Tuning a nanobody against the sulfur reduction protein DsrE

The target is the archaeal sulfur reduction protein DsrE: MFKEDLCLRKTLTIILYRGPYASQRVDVGLAIAEKALERGYGVNIFLYMDAVHAPKKGQMPRYFPNVGEKLRALAEKGARIRACSRCAAARGYVEEDAKDGVYPTSQYVDGVAIVNLRELGDWIKLSDKVIVI

The starting nanobody is: QWQLVESGGGLVQAGGSLRLSCTASGFYFWFYDFGWYRQTAGNEREWVALIINNVYKVYADSVKGRFTISRDNAKNTVYLQMNSLKPEDTAVYYCTAIREYYFSDEKAYWGQGTPVTVSS

Every structure and every effect on binding described here comes from computer prediction, and none has been measured.

Problem: The first round makes Y56E/R99Y/Y101N in the nanobody. Y56 has no stable partner, R99 forms a salt bridge with target E119 near the like-charged R82, and Y101 rests on target F2, K3 and L6. Is the prediction better, worse or a tie?

Solution: Far worse. The variant cannot be placed confidently on DsrE, so there are no contacts to show which mutation is responsible.

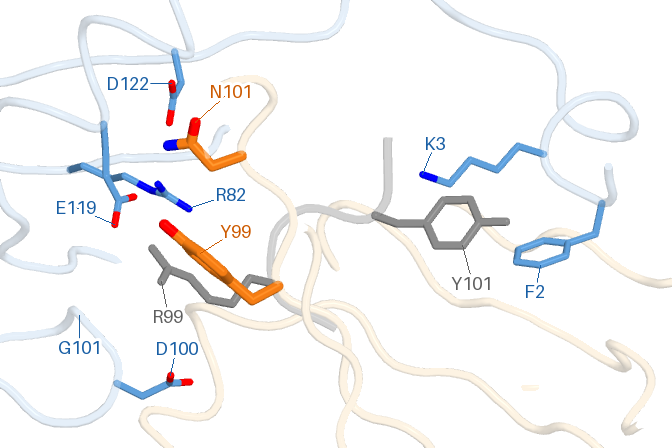
Y101N and R99Y, overlaid on the parent's pose, with old side chains gray, new ones orange and target residues including F2, K3 and E119 blue. Only one of the repeated predictions is pictured each time, with dashes for its possible hydrogen bonds; the text goes by what most predictions agree on, which may be fewer bonds.

Problem: Nanobody F31 sits against target R82, V102, A113 and V115, while V55 meets target K77 and G78, and Y102 meets target L6. Would F31R/V55S/Y102W disrupt binding?

Solution: Yes, predicted binding suffers badly, and no reliable pose emerges. An arginine may be unwelcome on a largely nonpolar patch beside the target's positive R82, though the other mutations could also contribute.

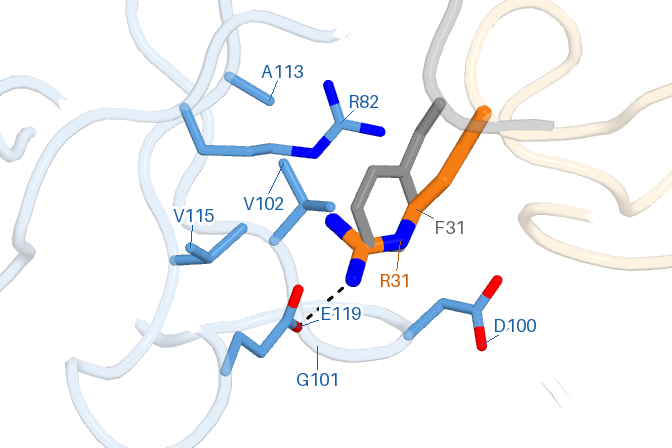
F31R with target R82, V102, A113 and V115.

Problem: Nanobody Y28, in the CDR1 loop, lies against target V102, V112 and A113 and hydrogen-bonds to the backbone of G111 and V112. Does Y28L improve recognition?

Solution: No, predicted recognition worsens. Leucine keeps only the contact with target V102, probably because it lacks tyrosine's reach and hydrogen-bonding hydroxyl.

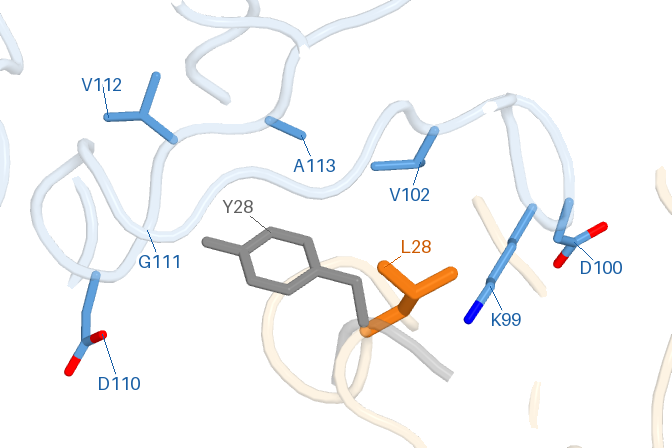
Y28L with target V102, G111, V112 and A113.

Problem: Y109, in the nanobody's CDR3, leans on target D100 and hydrogen-bonds to it. Is Y109F better, worse or a tie?

Solution: Worse, the model predicts. Phenylalanine only grazes D100. Since the two side chains differ by just a hydroxyl, the hydrogen bond likely matters here.

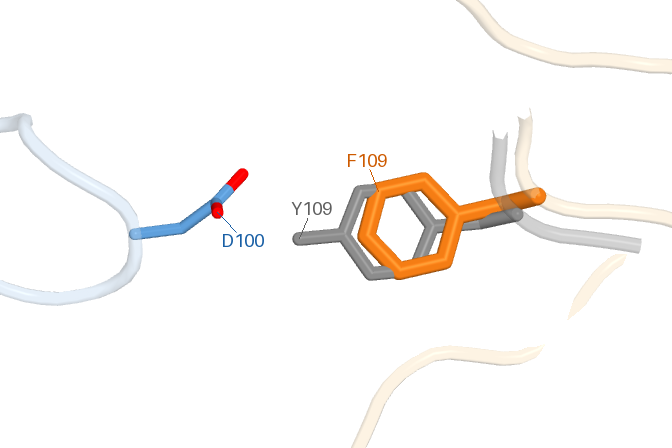
Y109F with target D100.

Problem: In CDR1, Y32 hydrogen-bonds to target D100, and D33 forms a salt bridge with target R80. Would Y32A/D33G disrupt binding?

Solution: Yes, the predicted loss is large, with no trustworthy pose. Neither replacement can make the original side-chain bond, which is a plausible cause, although their effects cannot be separated.

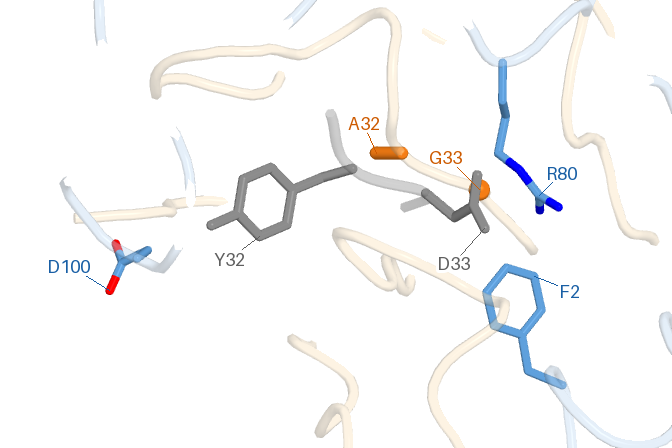
Y32A and D33G with target R80 and D100.

Problem: Nanobody Y32, R99 and Y102 engage target D100, E119 and L6, respectively. Does Y32N/R99K/Y102H improve recognition?

Solution: No, modelled recognition falls sharply. N32 and H102 find no lasting partners, and the new lysine bonds to the backbone of target D100 instead of pairing with E119. Contacts elsewhere with target W123 and K3 also go. Keeping a positive charge evidently does not guarantee keeping a salt bridge.

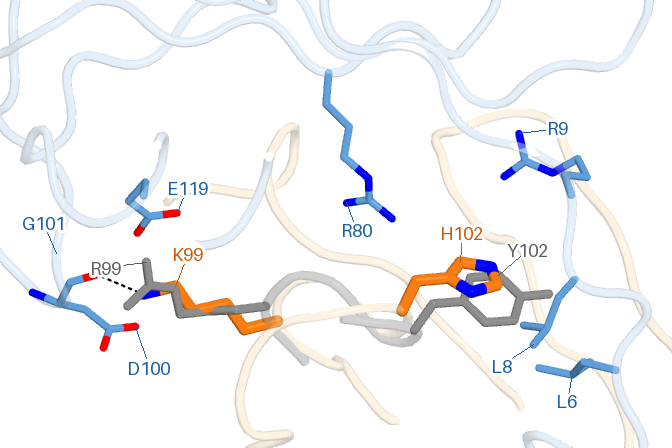
R99K and Y102H with target L6, D100 and E119.

Problem: Y32W/D33S/Y101E replaces the nanobody's partners for target D100, R80 and the F2, K3 and L6 patch, in that order. Better, worse or a tie?

Solution: Far worse in the prediction, with no dependable pose to inspect. Serine cannot form the salt bridge to target R80, but that is only one possible cause.

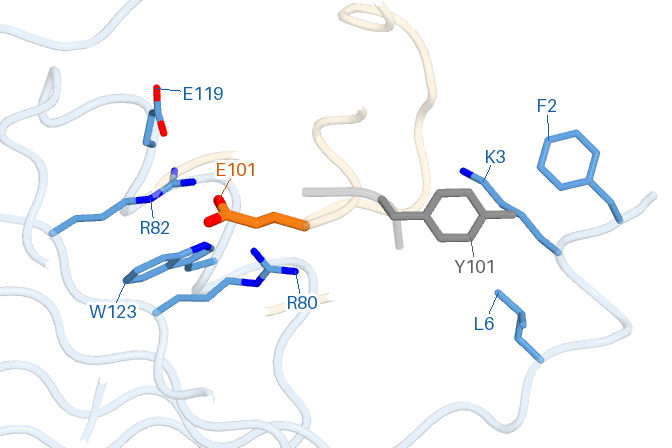
Y101E, overlaid on the parent's pose, with target F2, K3 and L6.

Problem: Y56, in the nanobody's CDR2, makes no consistent contact with DsrE. Would Y56R disrupt binding?

Solution: No, it enhances predicted binding, and this variant becomes the parent sequence for the next round. R56 lies against target L6 and R9 and hydrogen-bonds to the L6 backbone. These gains seem to outweigh R9's like charge and the packing lost by nanobody Y102 and Y109.

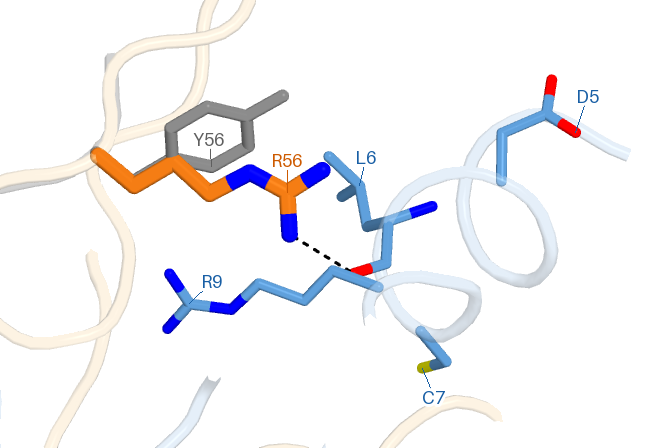
Y56R with target L6 and R9.

Problem: In the parent sequence, I52 now touches target L6, F103 brushes target R82, and S104 meets target K3. Does I52V/F103Y/S104L improve recognition?

Solution: Yes, predicted recognition improves, and all three mutations carry forward. V52 and Y103 both contact target L6, L104 stays on target K3, and nanobody R99 no longer sits close to target R82. Better nonpolar packing or less repulsion could explain the shared gain.

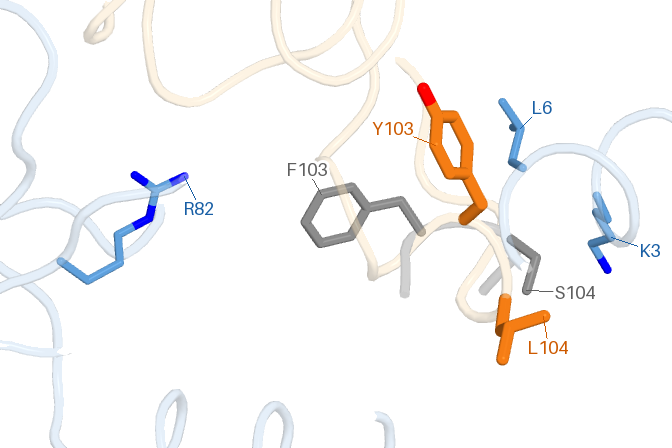
F103Y and S104L with target K3, L6 and R82.

Problem: Nanobody N53 touches target G78 and hydrogen-bonds to R80, while nanobody Y101 now hydrogen-bonds to target E119. Is N53D/Y101E better, worse or a tie?

Solution: The prediction is worse, even though D53 forms salt bridges with target R9 and R80, and E101 pairs with R9 too. The new pairs may not repay the cost of stripping water from two charges and losing an aromatic ring.

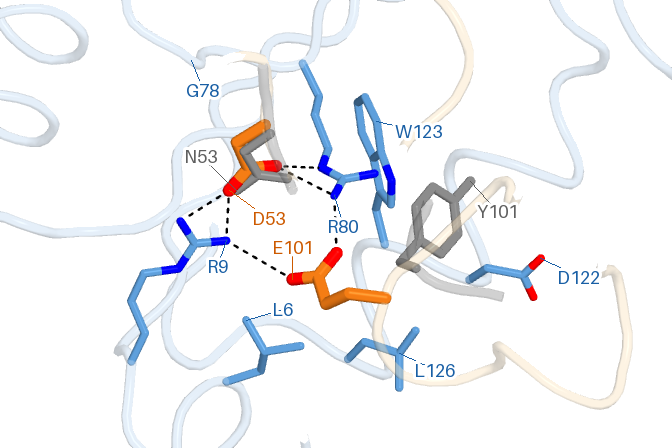
N53D and Y101E with target L6, R9, G78 and R80.

Problem: Nanobody Y28 still covers target V102, V112 and A113 and bonds to the backbone there. Would Y28D disrupt binding?

Solution: Yes, severely, according to the model. Like leucine, aspartate retains only target V102. Its larger penalty suggests that putting a charge beside this nonpolar surface adds to the cost of losing tyrosine.

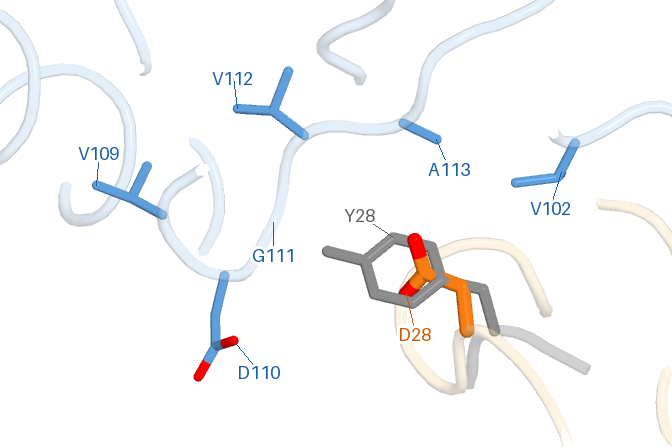
Y28D with target V102, G111, V112 and A113.

Problem: N54, in CDR2, hydrogen-bonds to the backbone of target E76. Does N54Q improve recognition?

Solution: No, predicted recognition is much poorer. Glutamine loses that bond and rests on target G78, and nanobody F31 loses target V115, although CDR3 gains some contacts. One extra methylene apparently spoils a precise fit.

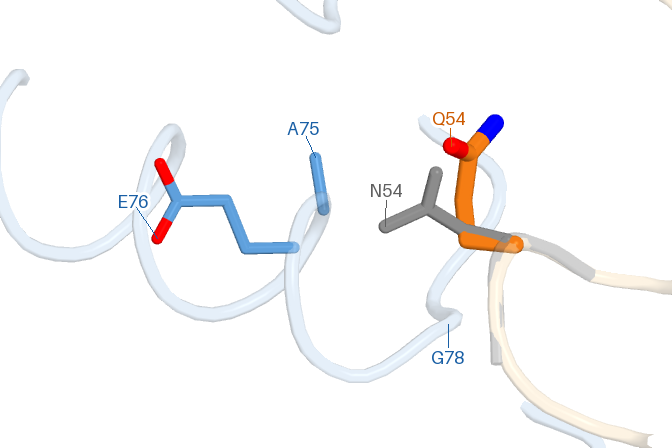
N54Q with target A75, E76 and G78.

Problem: Nanobody F31 covers target R82, V102, A113 and V115. In CDR3, E100 forms salt bridges with target R80 and R82 but lies near the negative E119, and E106 pairs with target K3. Is F31V/E100P/E106Y better, worse or a tie?

Solution: Better by prediction, making this the parent sequence. V31 keeps target R82 and V102, P100 skims target R80, and Y106 meets target F2. Nanobody Y103 and L104 gain contacts with target R118 and D122. A resettled CDR3 may compensate for the lost salt bridges, but no single mutation can take the credit.

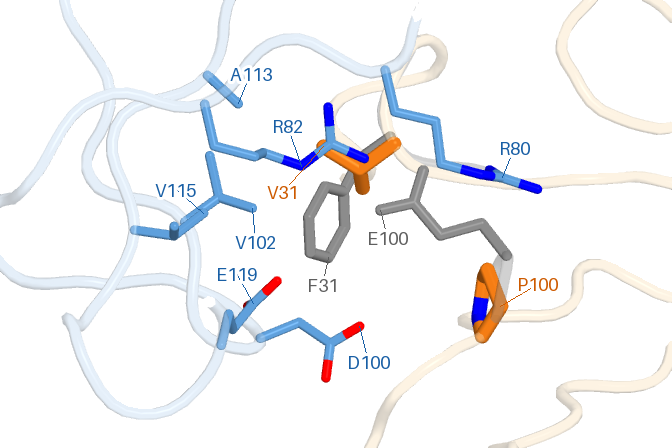
F31V and E100P with target R80, R82, V102 and E119.

Problem: Nanobody Y101 now nestles against target R80, W123 and L126. Would Y101W disrupt binding?

Solution: No, predicted binding looks about the same, and the parent sequence keeps tyrosine. Tryptophan holds target W123 and L126 and trades R80 for T11, suggesting that either aromatic ring suits this surface.

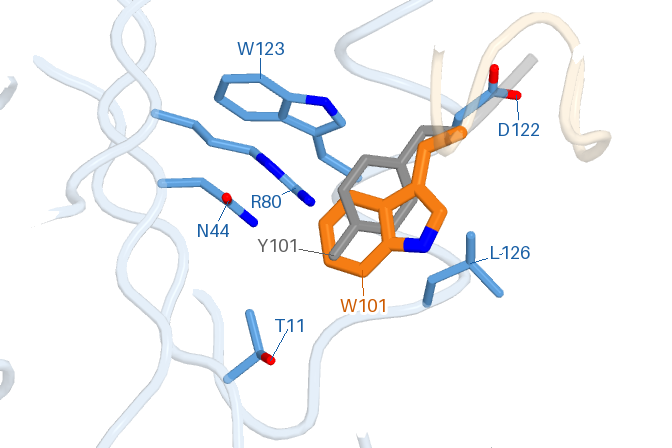
Y101W with target T11, R80, W123 and L126.

Problem: Neither D105 nor A108 in CDR3 has a steady partner on DsrE. Does D105S/A108E improve recognition?

Solution: Yes, computed recognition improves, and both join the parent sequence. Neither new residue makes a stable contact, so the effect may be indirect. Nanobody Y101 gains hydrogen bonds to target N44 and R118 and packing on D122, while nanobody K107 and Y109 each lose an interaction with target D100.

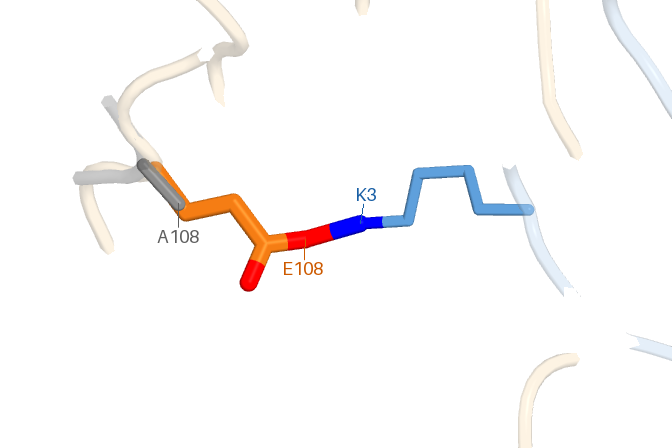
A108E with target K3.

Problem: Nanobody N53 meets target G78 and R80, Y101 engages target N44, R80, R118, D122, W123 and L126, and Y102 makes only glancing contacts. Is N53S/Y101R/Y102W better, worse or a tie?

Solution: Worse, in the model. S53 hydrogen-bonds to target R9 and R80, and W102 settles on target D122 and L126. However, R101 touches only target E119, and nanobody L104 loses its hold on D122. Giving up the well-connected Y101 is a likely cost.

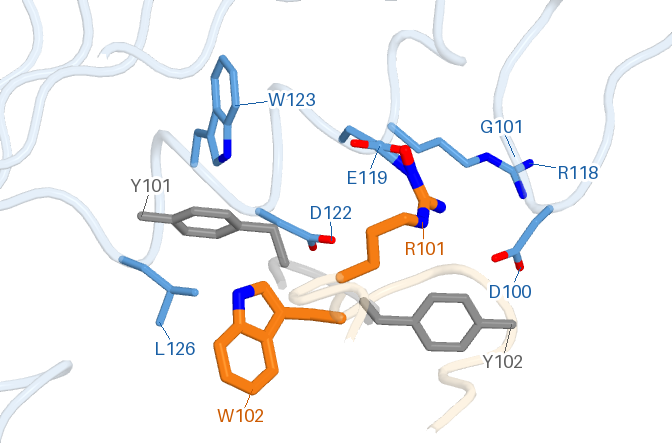
Y101R and Y102W with target E119, D122, W123 and L126.

Problem: Nanobody W30 spans target A75, E76, D110 and G111, V52 just reaches target C7 and R80, and Y106 now has no regular partner. Would W30V/V52I/Y106R disrupt binding?

Solution: Yes, predicted binding drops steeply. I52 meets target C7 and R106 grazes target E4, but V30 keeps only target G111, and nanobody Y28 loses its bonds to the target backbone. Tryptophan's bulk may support this whole stretch of CDR1, though W30V is not tested alone.

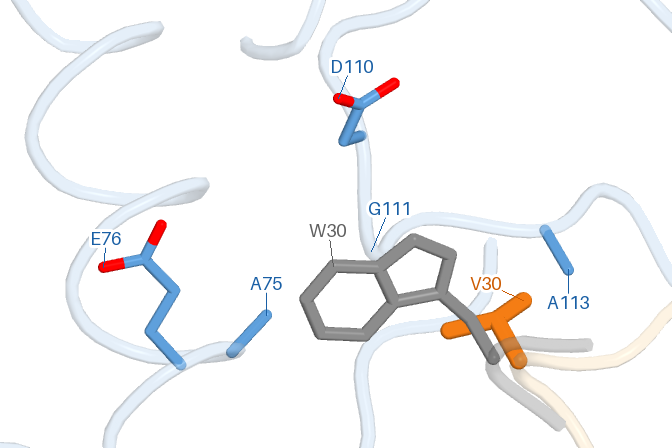
W30V with target A75, E76, D110 and G111.

The best design comes from the D105S/A108E round and carries F31V/I52V/Y56R/E100P/F103Y/S104L/D105S/E106Y/A108E. Its interface is modelled with confidence, and its predicted binding is far better than the starting nanobody's.

Its sequence is: QWQLVESGGGLVQAGGSLRLSCTASGFYFWVYDFGWYRQTAGNEREWVALIVNNVRKVYADSVKGRFTISRDNAKNTVYLQMNSLKPEDTAVYYCTAIRPYYYLSYKEYWGQGTPVTVSS

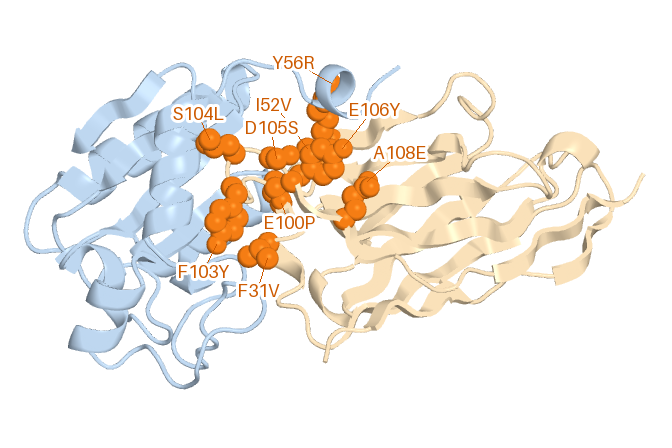
The final complex, with DsrE pale blue, the nanobody pale orange and side chains that differ from the start as orange spheres.

Against DsrE, the predictions favor an aromatic anchor in CDR1: tyrosine at 28 to reach the backbone of target G111 and V112, and probably tryptophan at 30, while position 31 can accept valine. They also favor well-placed polar groups, with Y32 and Y109 bonding to target D100, D33 and N53 to target R80, N54 to the backbone of target E76, and R99 to target E119. Of these positions, only 28, 54 and 109 are tested by single mutations.

Arginine at nanobody position 56 helps predicted binding near target L6 and R9. In CDR3, the favored arrangement has an aromatic residue at 101 against target W123 and L126, with Y103 and L104 lying along the target's helical surface from R118 to L126.

The predictions argue against shrinking Y28, lengthening N54 or removing the hydroxyl of Y109. Every combination that replaces nanobody Y32, D33 or R99, or puts a nonaromatic residue at 101, also fares worse. Extra salt bridges alone are a poor guide, since one variant gains them and falls behind while another gives them up and improves.